# Tuning a nanobody against Campylobacter ThiS

The target was the thiamine biosynthesis protein ThiS from Campylobacter: MVEIKVNGEILHFNISLSVSELLEFKNFKTERIAVELDGKILKKSFWNSTKITNGQIYEIVELVGGG

The starting binder was a 126-residue nanobody: EVQLQASGGGLVQAGGSLRLSCAASGRIFDRDIMAWFRQAPGKEREFVTAIYWRVDIFSYTDSVKGRFTISRDNAKNTVYLEMNSLKPEDTAVYYCATGENTWYGFLRDEDSYEYWGQGTQVTVSS

The two are predicted to dock like this:
Amino acid sequence: MVEIKVNGEILHFNISLSVSELLEFKNFKTERIAVELDGKILKKSFWNSTKITNGQIYEIVELVGGG
Amino acid sequence: EVQLQASGGGLVQAGGSLRLSCAASGRIFDRDIMAWFRQAPGKEREFVTAIYWRVDIFSYTDSVKGRFTISRDNAKNTVYLEMNSLKPEDTAVYYCATGENTWYGFLRDEDSYEYWGQGTQVTVSS
């Protein structure tokens, strides 16, 4: 069983997921967000290859357009 | 519309176990999350646990972690809450609820849930 935190909410998984799969499942608009993993920006090119593992802390924010 | 029926409550001694059921009927398409909330007399209703209908992703409030297990049976459109090592502070009316999975919603927020059952009483004696 894997436990992570996403935007402060604790989630548990019995299945293996990539970051990309988690984002799609949570209905994030992936073209309009930034992902921080354990305090560091996780570039979009790594989302498909990054596995969700126990203890990870994700902060996911919506990117707003500049004025 | 969706109709939720919670059942399985009762009176149990501390340390005991109960299994609650929440059966969903009606138009349950697009309802991706199911949760249990509880309300003790004189207190605000609080989040207990939630699960997604289509995938084994779930969450628990800290006070029940390790003691309660949420599960689902998609063939029966039913969600279960197995409650073990029950304590008197678990005494409450337990409500099941269902709602849409949105990117801005949190599983623990009541505003994420559109349909609510009538609840089932759990009483844990010392």

The site comprised a strand running from target Glu9 to Phe13 and a neighbouring helix bearing Phe25 and Lys26. The binder's CDR2 loop lay across both, while CDR3 reached Glu9 and the end of the helix. Residues are numbered sequentially along each chain, not by an antibody convention.

All structures and binding outcomes here were computed, not measured. Each mutant was built on, and compared with, the best design up to that point, called the reference.

## The loops along the strand and helix

With Y52G, I57Y and F58S, the binder's predicted hold on the target loosened. Binder Tyr52 and Ile57 had both rested on target Phe25, and Phe58 on Met1 and His12. The mutant could not be placed reliably, but stripping away two aromatic rings while enlarging residue 57 plausibly spoiled the fit.

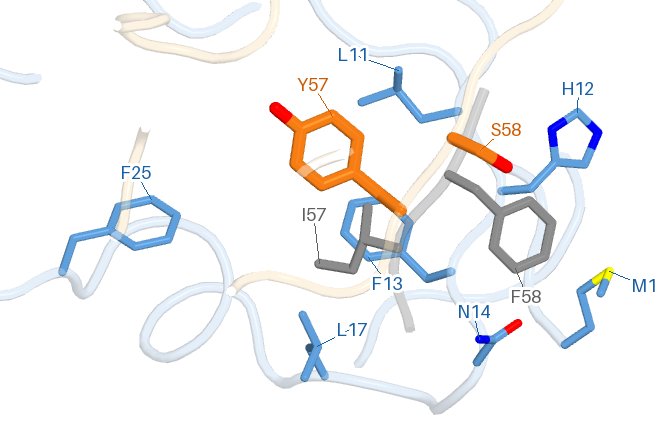
I57Y and F58S near target Met1, Leu11, His12 and Phe25, with old side chains gray, new ones orange and target residues blue. In every panel, a dashed line is a polar contact in that particular model; a bond that most other predictions lack is treated as absent in the text.

Predicted binding with D56W, T102Y and G105Y worsened sharply. The original residues had only grazed the target, Asp56 along residues 12 to 15 and the other two near Lys26. No dependable structure emerged; there may have been no room for three large rings.

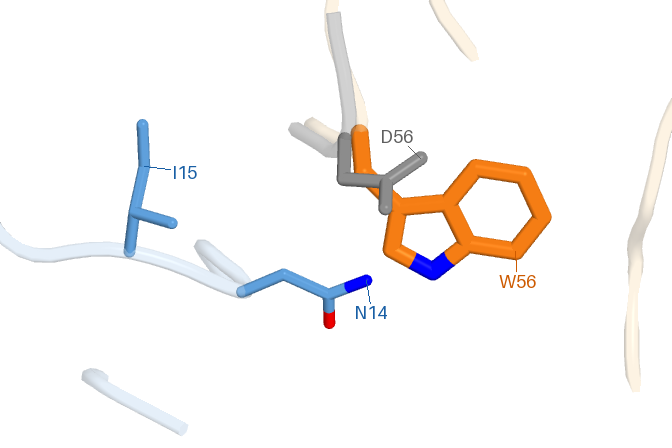
D56W beside target Asn14 and Ile15.

As long as F58W was included, the binder was expected to outbind the reference. Tryptophan kept phenylalanine's packing against target Met1 and His12, preserved the main-chain hydrogen bond with His12, and also reached Phe13. Its broader ring probably covered more surface without disturbing the backbone pairing. This mutant became the reference.

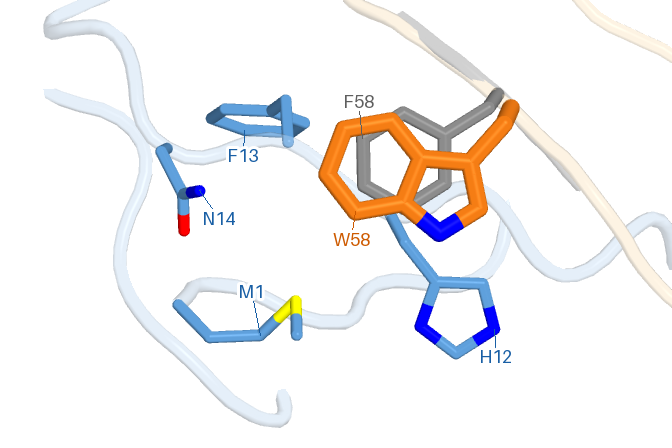
F58W with target Met1, His12, Phe13 and Asn14.

The N101L, W103G and Y104G mutant's engagement with the target was predicted to intensify greatly. Leu101 packed against target Lys26, where asparagine had bonded to the Phe25 backbone. Residue 103 gave up its packing on Phe28 and Glu62, but Gly104, replacing a tyrosine with no stable contact, formed a main-chain hydrogen bond with Lys26. Binder Gly105 also bonded to Lys26.

Glycine can adopt backbone angles that other residues resist, which may have let CDR3 settle against the end of the helix. All three mutations were carried forward, their individual contributions unresolved.

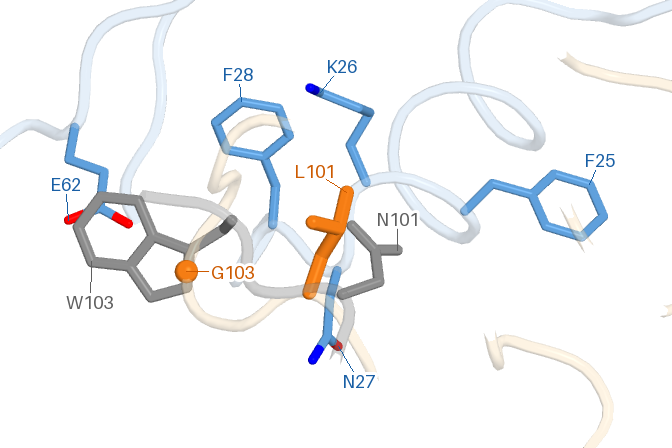
W103G and N101L near target Phe25, Lys26, Phe28 and Glu62.

## CDR3 and its neighbours around Asn7 and Lys26

Carrying F106H, the binder was essentially unchanged in predicted binding relative to the reference. Phenylalanine had leaned on target Asn7 and Glu9; histidine kept the Glu9 contact and hydrogen-bonded to the Asn7 backbone. Either ring appeared to suit this polar spot, and Phe106 stayed.

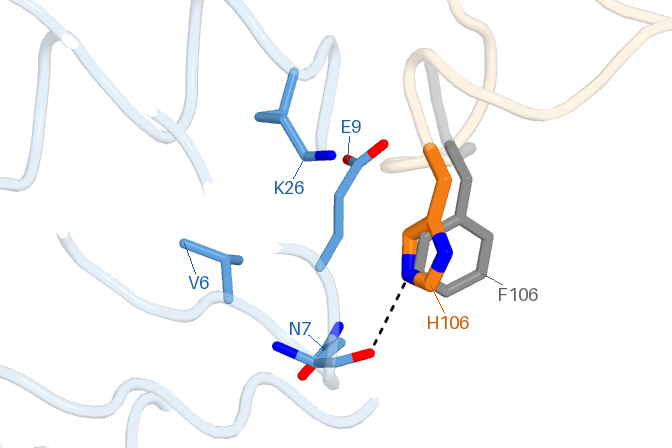
F106H with target Val6, Asn7, Glu9 and Lys26.

Carrying D30S, I57K and G104Y, the binder formed a modelled interaction far weaker than that of the reference. Binder Asp30 had made no lasting contact, but Ile57 had sat against target Leu17 and Phe25, and Gly104 had bonded to Lys26. The mutant's position was uncertain. Both a charge on that nonpolar patch and the return of a bulky residue 104 were plausible causes.

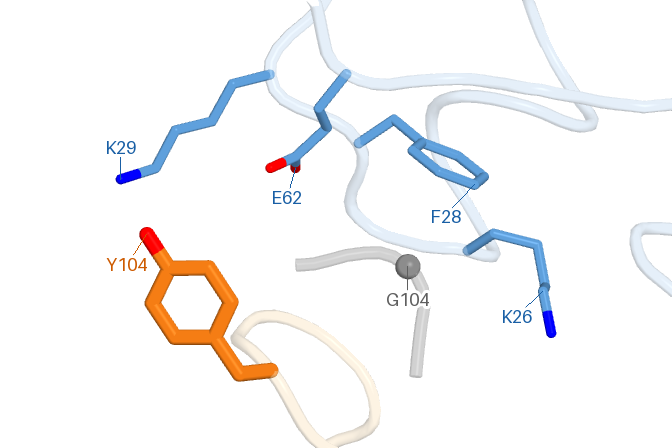
G104Y laid onto the earlier design's pose, near target Lys26, Phe28, Lys29 and Glu62.

With R31K, L101D and G103R, the computed hold on the target loosened considerably. Yet each new residue found a partner. Lys31 bonded to the backbone of target Glu24, which arginine had only brushed. Asp101 formed a salt bridge with Lys26, and Arg103 formed one with Glu62. Exposed ion pairs often barely repay the cost of shedding water, and they may not have offset the loss of leucine's packing.

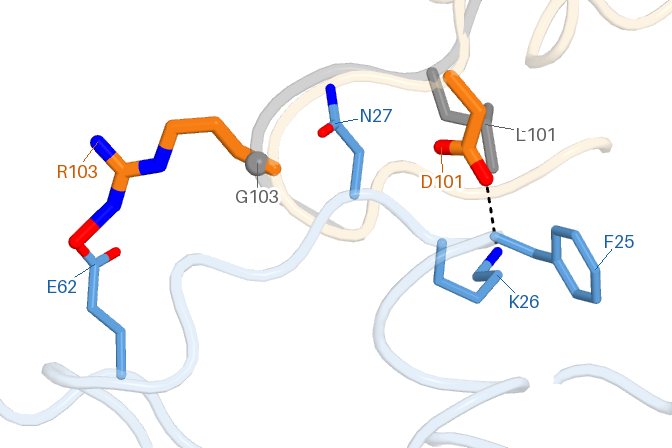
G103R and L101D near target Lys26, Asn27 and Glu62.

Predicted binding with L101D alone also worsened greatly. Aspartate still touched target Lys26 and added the salt bridge, but the backbone hydrogen bonds from binder residue 101 to Asn27, and from Gly104 and Gly105 to Lys26, disappeared. The charge pair seemed to come at the expense of the loop's seating. This mutation could have accounted for the previous result by itself.

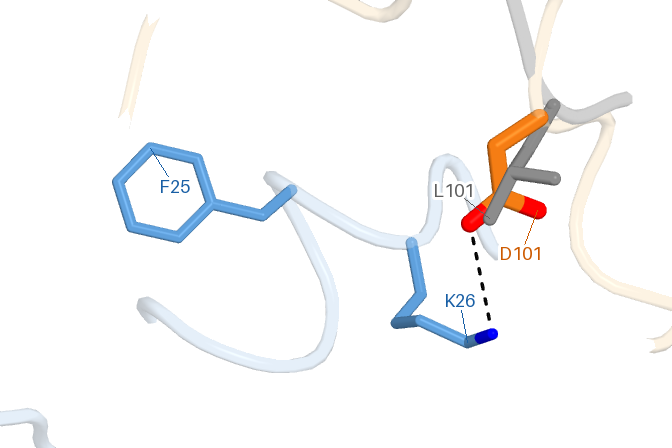
L101D beside target Phe25 and Lys26.

With L101Q, G103T and G104E included, the binder was expected to underperform the reference. Gln101 kept leucine's contacts and added a hydrogen bond to target Lys26, while Thr103 gained contacts with Asn27 and Phe28. However, Glu104 found no stable partner, and residues 104 and 105 both lost their bonds to Lys26. The new side-chain contacts apparently did not make up for those backbone ones.

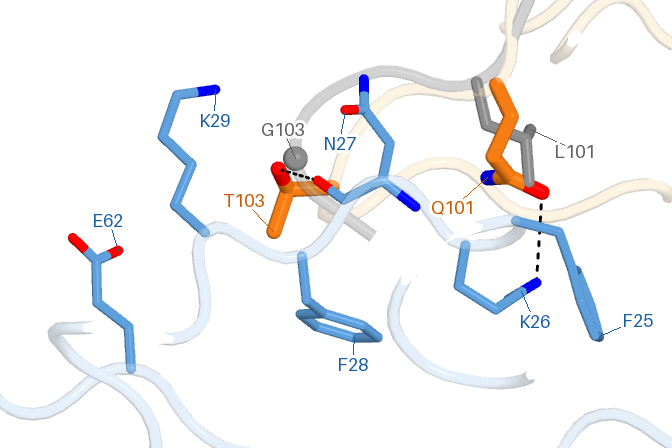
L101Q and G103T near target Lys26, Asn27 and Phe28.

## The helix face and the Glu9 strand

The V55L, D56G and E100R mutant's engagement with the target was predicted to strengthen. Residue 55 shifted from target Ile15 and Phe25 to Leu17 and Glu21, while residues 56 and 100 remained marginal to the interface. Nearby, binder Tyr52 gained a hydrogen bond to Glu24, and Arg54 formed a salt bridge with it.

Leucine's longer reach may have helped, as may the removal of two negative charges from a binder facing an acidic helix. The three mutations, never tested separately, entered the reference together.

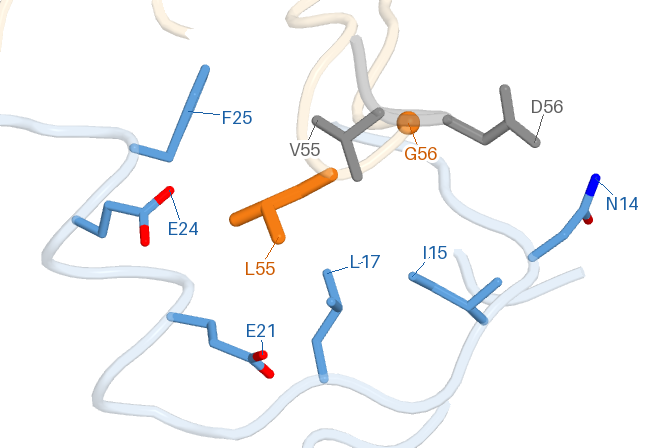
V55L and D56G near target Ile15, Leu17, Glu21 and Phe25.

Carrying I57S, G103K and G105A, the binder was severely impaired in predicted binding relative to this new reference. There, Ile57 packed against target Leu11, Phe13, Leu17 and Phe25, while Gly103 and Gly105 bonded through their backbones to Asn27 and Lys26, respectively. No trustworthy pose was obtained, but a small polar serine would fill that hydrophobic patch poorly, and replacing the glycines could have strained CDR3.

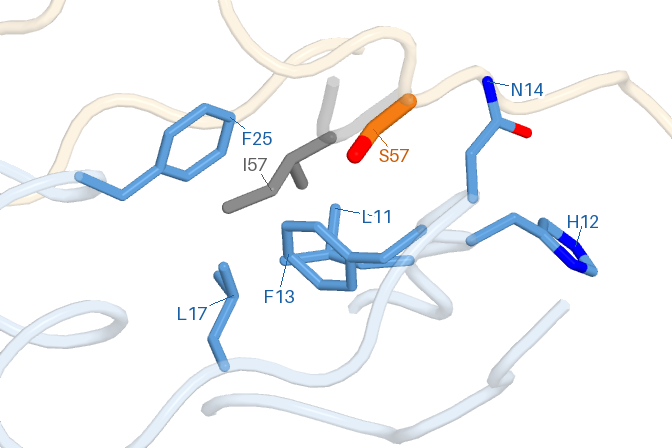
I57S among target Leu11, Phe13, Leu17 and Phe25.

Carrying R108N, the binder formed a modelled interaction that roughly matched that of the reference. Asparagine lost arginine's packing and salt bridge with target Glu9 but kept the backbone hydrogen bond. Binder Lys65 also lost its salt bridge with Glu3, while Tyr60 gained contact with His12. Neither ion pair therefore looked essential, although Arg108 was retained.

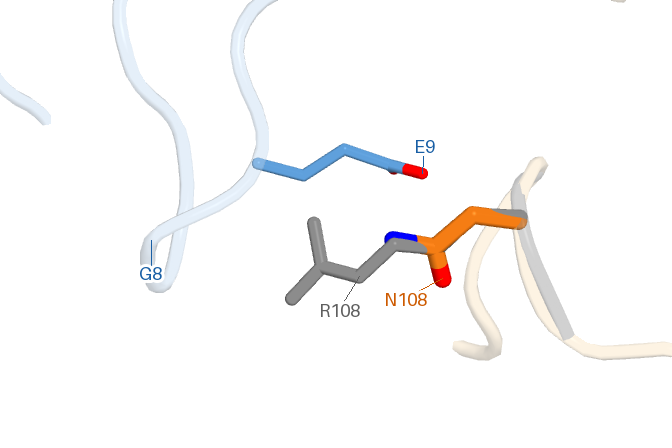
R108N beside target Gly8 and Glu9.

With I57V, the predicted hold on the target loosened dramatically. Valine is just one carbon smaller than isoleucine, yet it touched only target Ile15 and Leu17, losing Leu11, Phe13 and Phe25. Isoleucine's extra length was probably needed to span the gap between strand and helix. Being hydrophobic was not enough here.

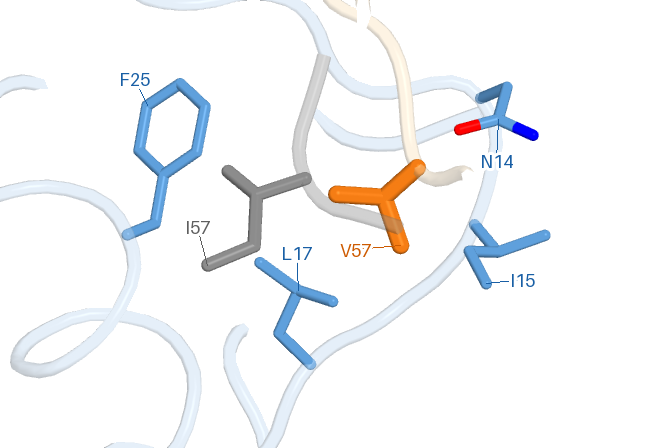
I57V near target Ile15, Leu17 and Phe25, with the old binder laid onto the new pose.

Computed binding with Y52R, S59D and F106V worsened substantially. Binder Tyr52 had engaged target Glu24 and Phe25, Ser59 had bonded to the Ile10 backbone, and Phe106 had covered Asn7 and Glu9. With no reliable structure, the cause remained open, though aspartate could not normally donate a hydrogen bond as serine's hydroxyl can.

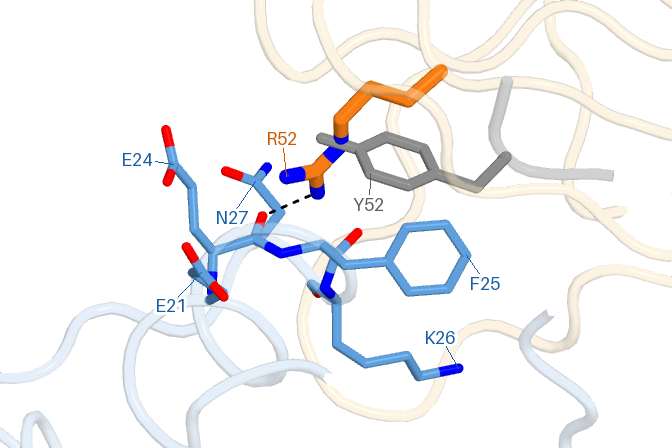
Y52R near target Glu24, Phe25 and Lys26.

## The CDR3 turn at the end of the helix

With L101N, G104S and G105T included, the binder was expected to fall far short of the reference. Asn101 traded leucine's packing on target Phe25, and its backbone bond to Asn27, for a hydrogen bond to the Phe25 backbone. Ser104 made no steady contact, and Thr105 kept glycine's bond to Lys26. Binder Tyr52 and Arg54 both lost their grip on Glu24, suggesting that changes in CDR3 had spread to CDR2.

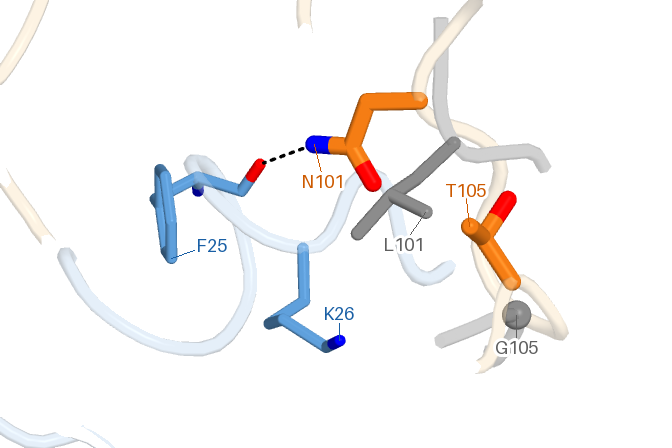
L101N and G105T beside target Phe25 and Lys26.

The G105T mutant's engagement with the target was predicted to fade markedly. The backbone hydrogen bond to target Lys26 survived, and the only contact lost was between binder Tyr52 and Glu24. That hardly explained so large a drop. A branched side chain may have strained a turn suited to glycine, consistent with the poorer predictions for the mutants containing alanine or tyrosine here.

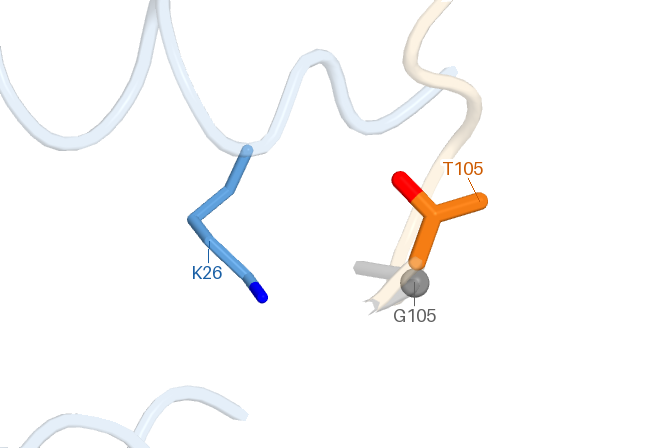
G105T beside target Lys26.

## The interface as a whole

The best design combined V55L, D56G, F58W, E100R, N101L, W103G and Y104G. It had a confidently modelled interface and was predicted to bind far better than the starting nanobody.

Its sequence was: EVQLQASGGGLVQAGGSLRLSCAASGRIFDRDIMAWFRQAPGKEREFVTAIYWRLGIWSYTDSVKGRFTISRDNAKNTVYLEMNSLKPEDTAVYYCATGRLTGGGFLRDEDSYEYWGQGTQVTVSS

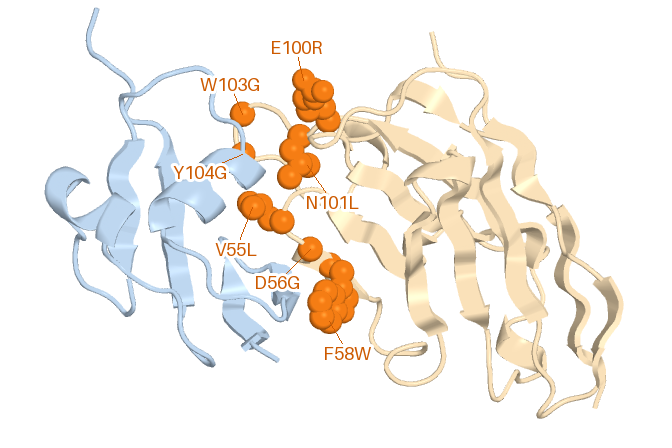
The whole final complex, with the target pale blue, the binder pale orange and side chains that differ from the start as orange spheres.

The predictions favored a closely fitted hydrophobic centre. Binder position 57 needed isoleucine's reach across target Leu11, Phe13, Leu17 and Phe25, and position 58 preferred a broad tryptophan ring over Met1, His12 and Phe13. Tyr52 and Leu55 lined the helix, and Ser59 bonded to the strand, though their separate contributions were untested.

In CDR3, the predictions favored leucine at 101 and a glycine-rich turn at 103 to 105, whose backbone could approach target Lys26 and Asn27. The evidence for glycine was most direct at 105. Beside Glu9 there was more freedom: 106 accepted phenylalanine or histidine, and 108 arginine or asparagine.

The changes to avoid were shortening residue 57, adding a side chain at 105, and placing aspartate at 101 to pair with Lys26. In these models, snug packing and an undisturbed loop backbone appeared to count for more than added salt bridges.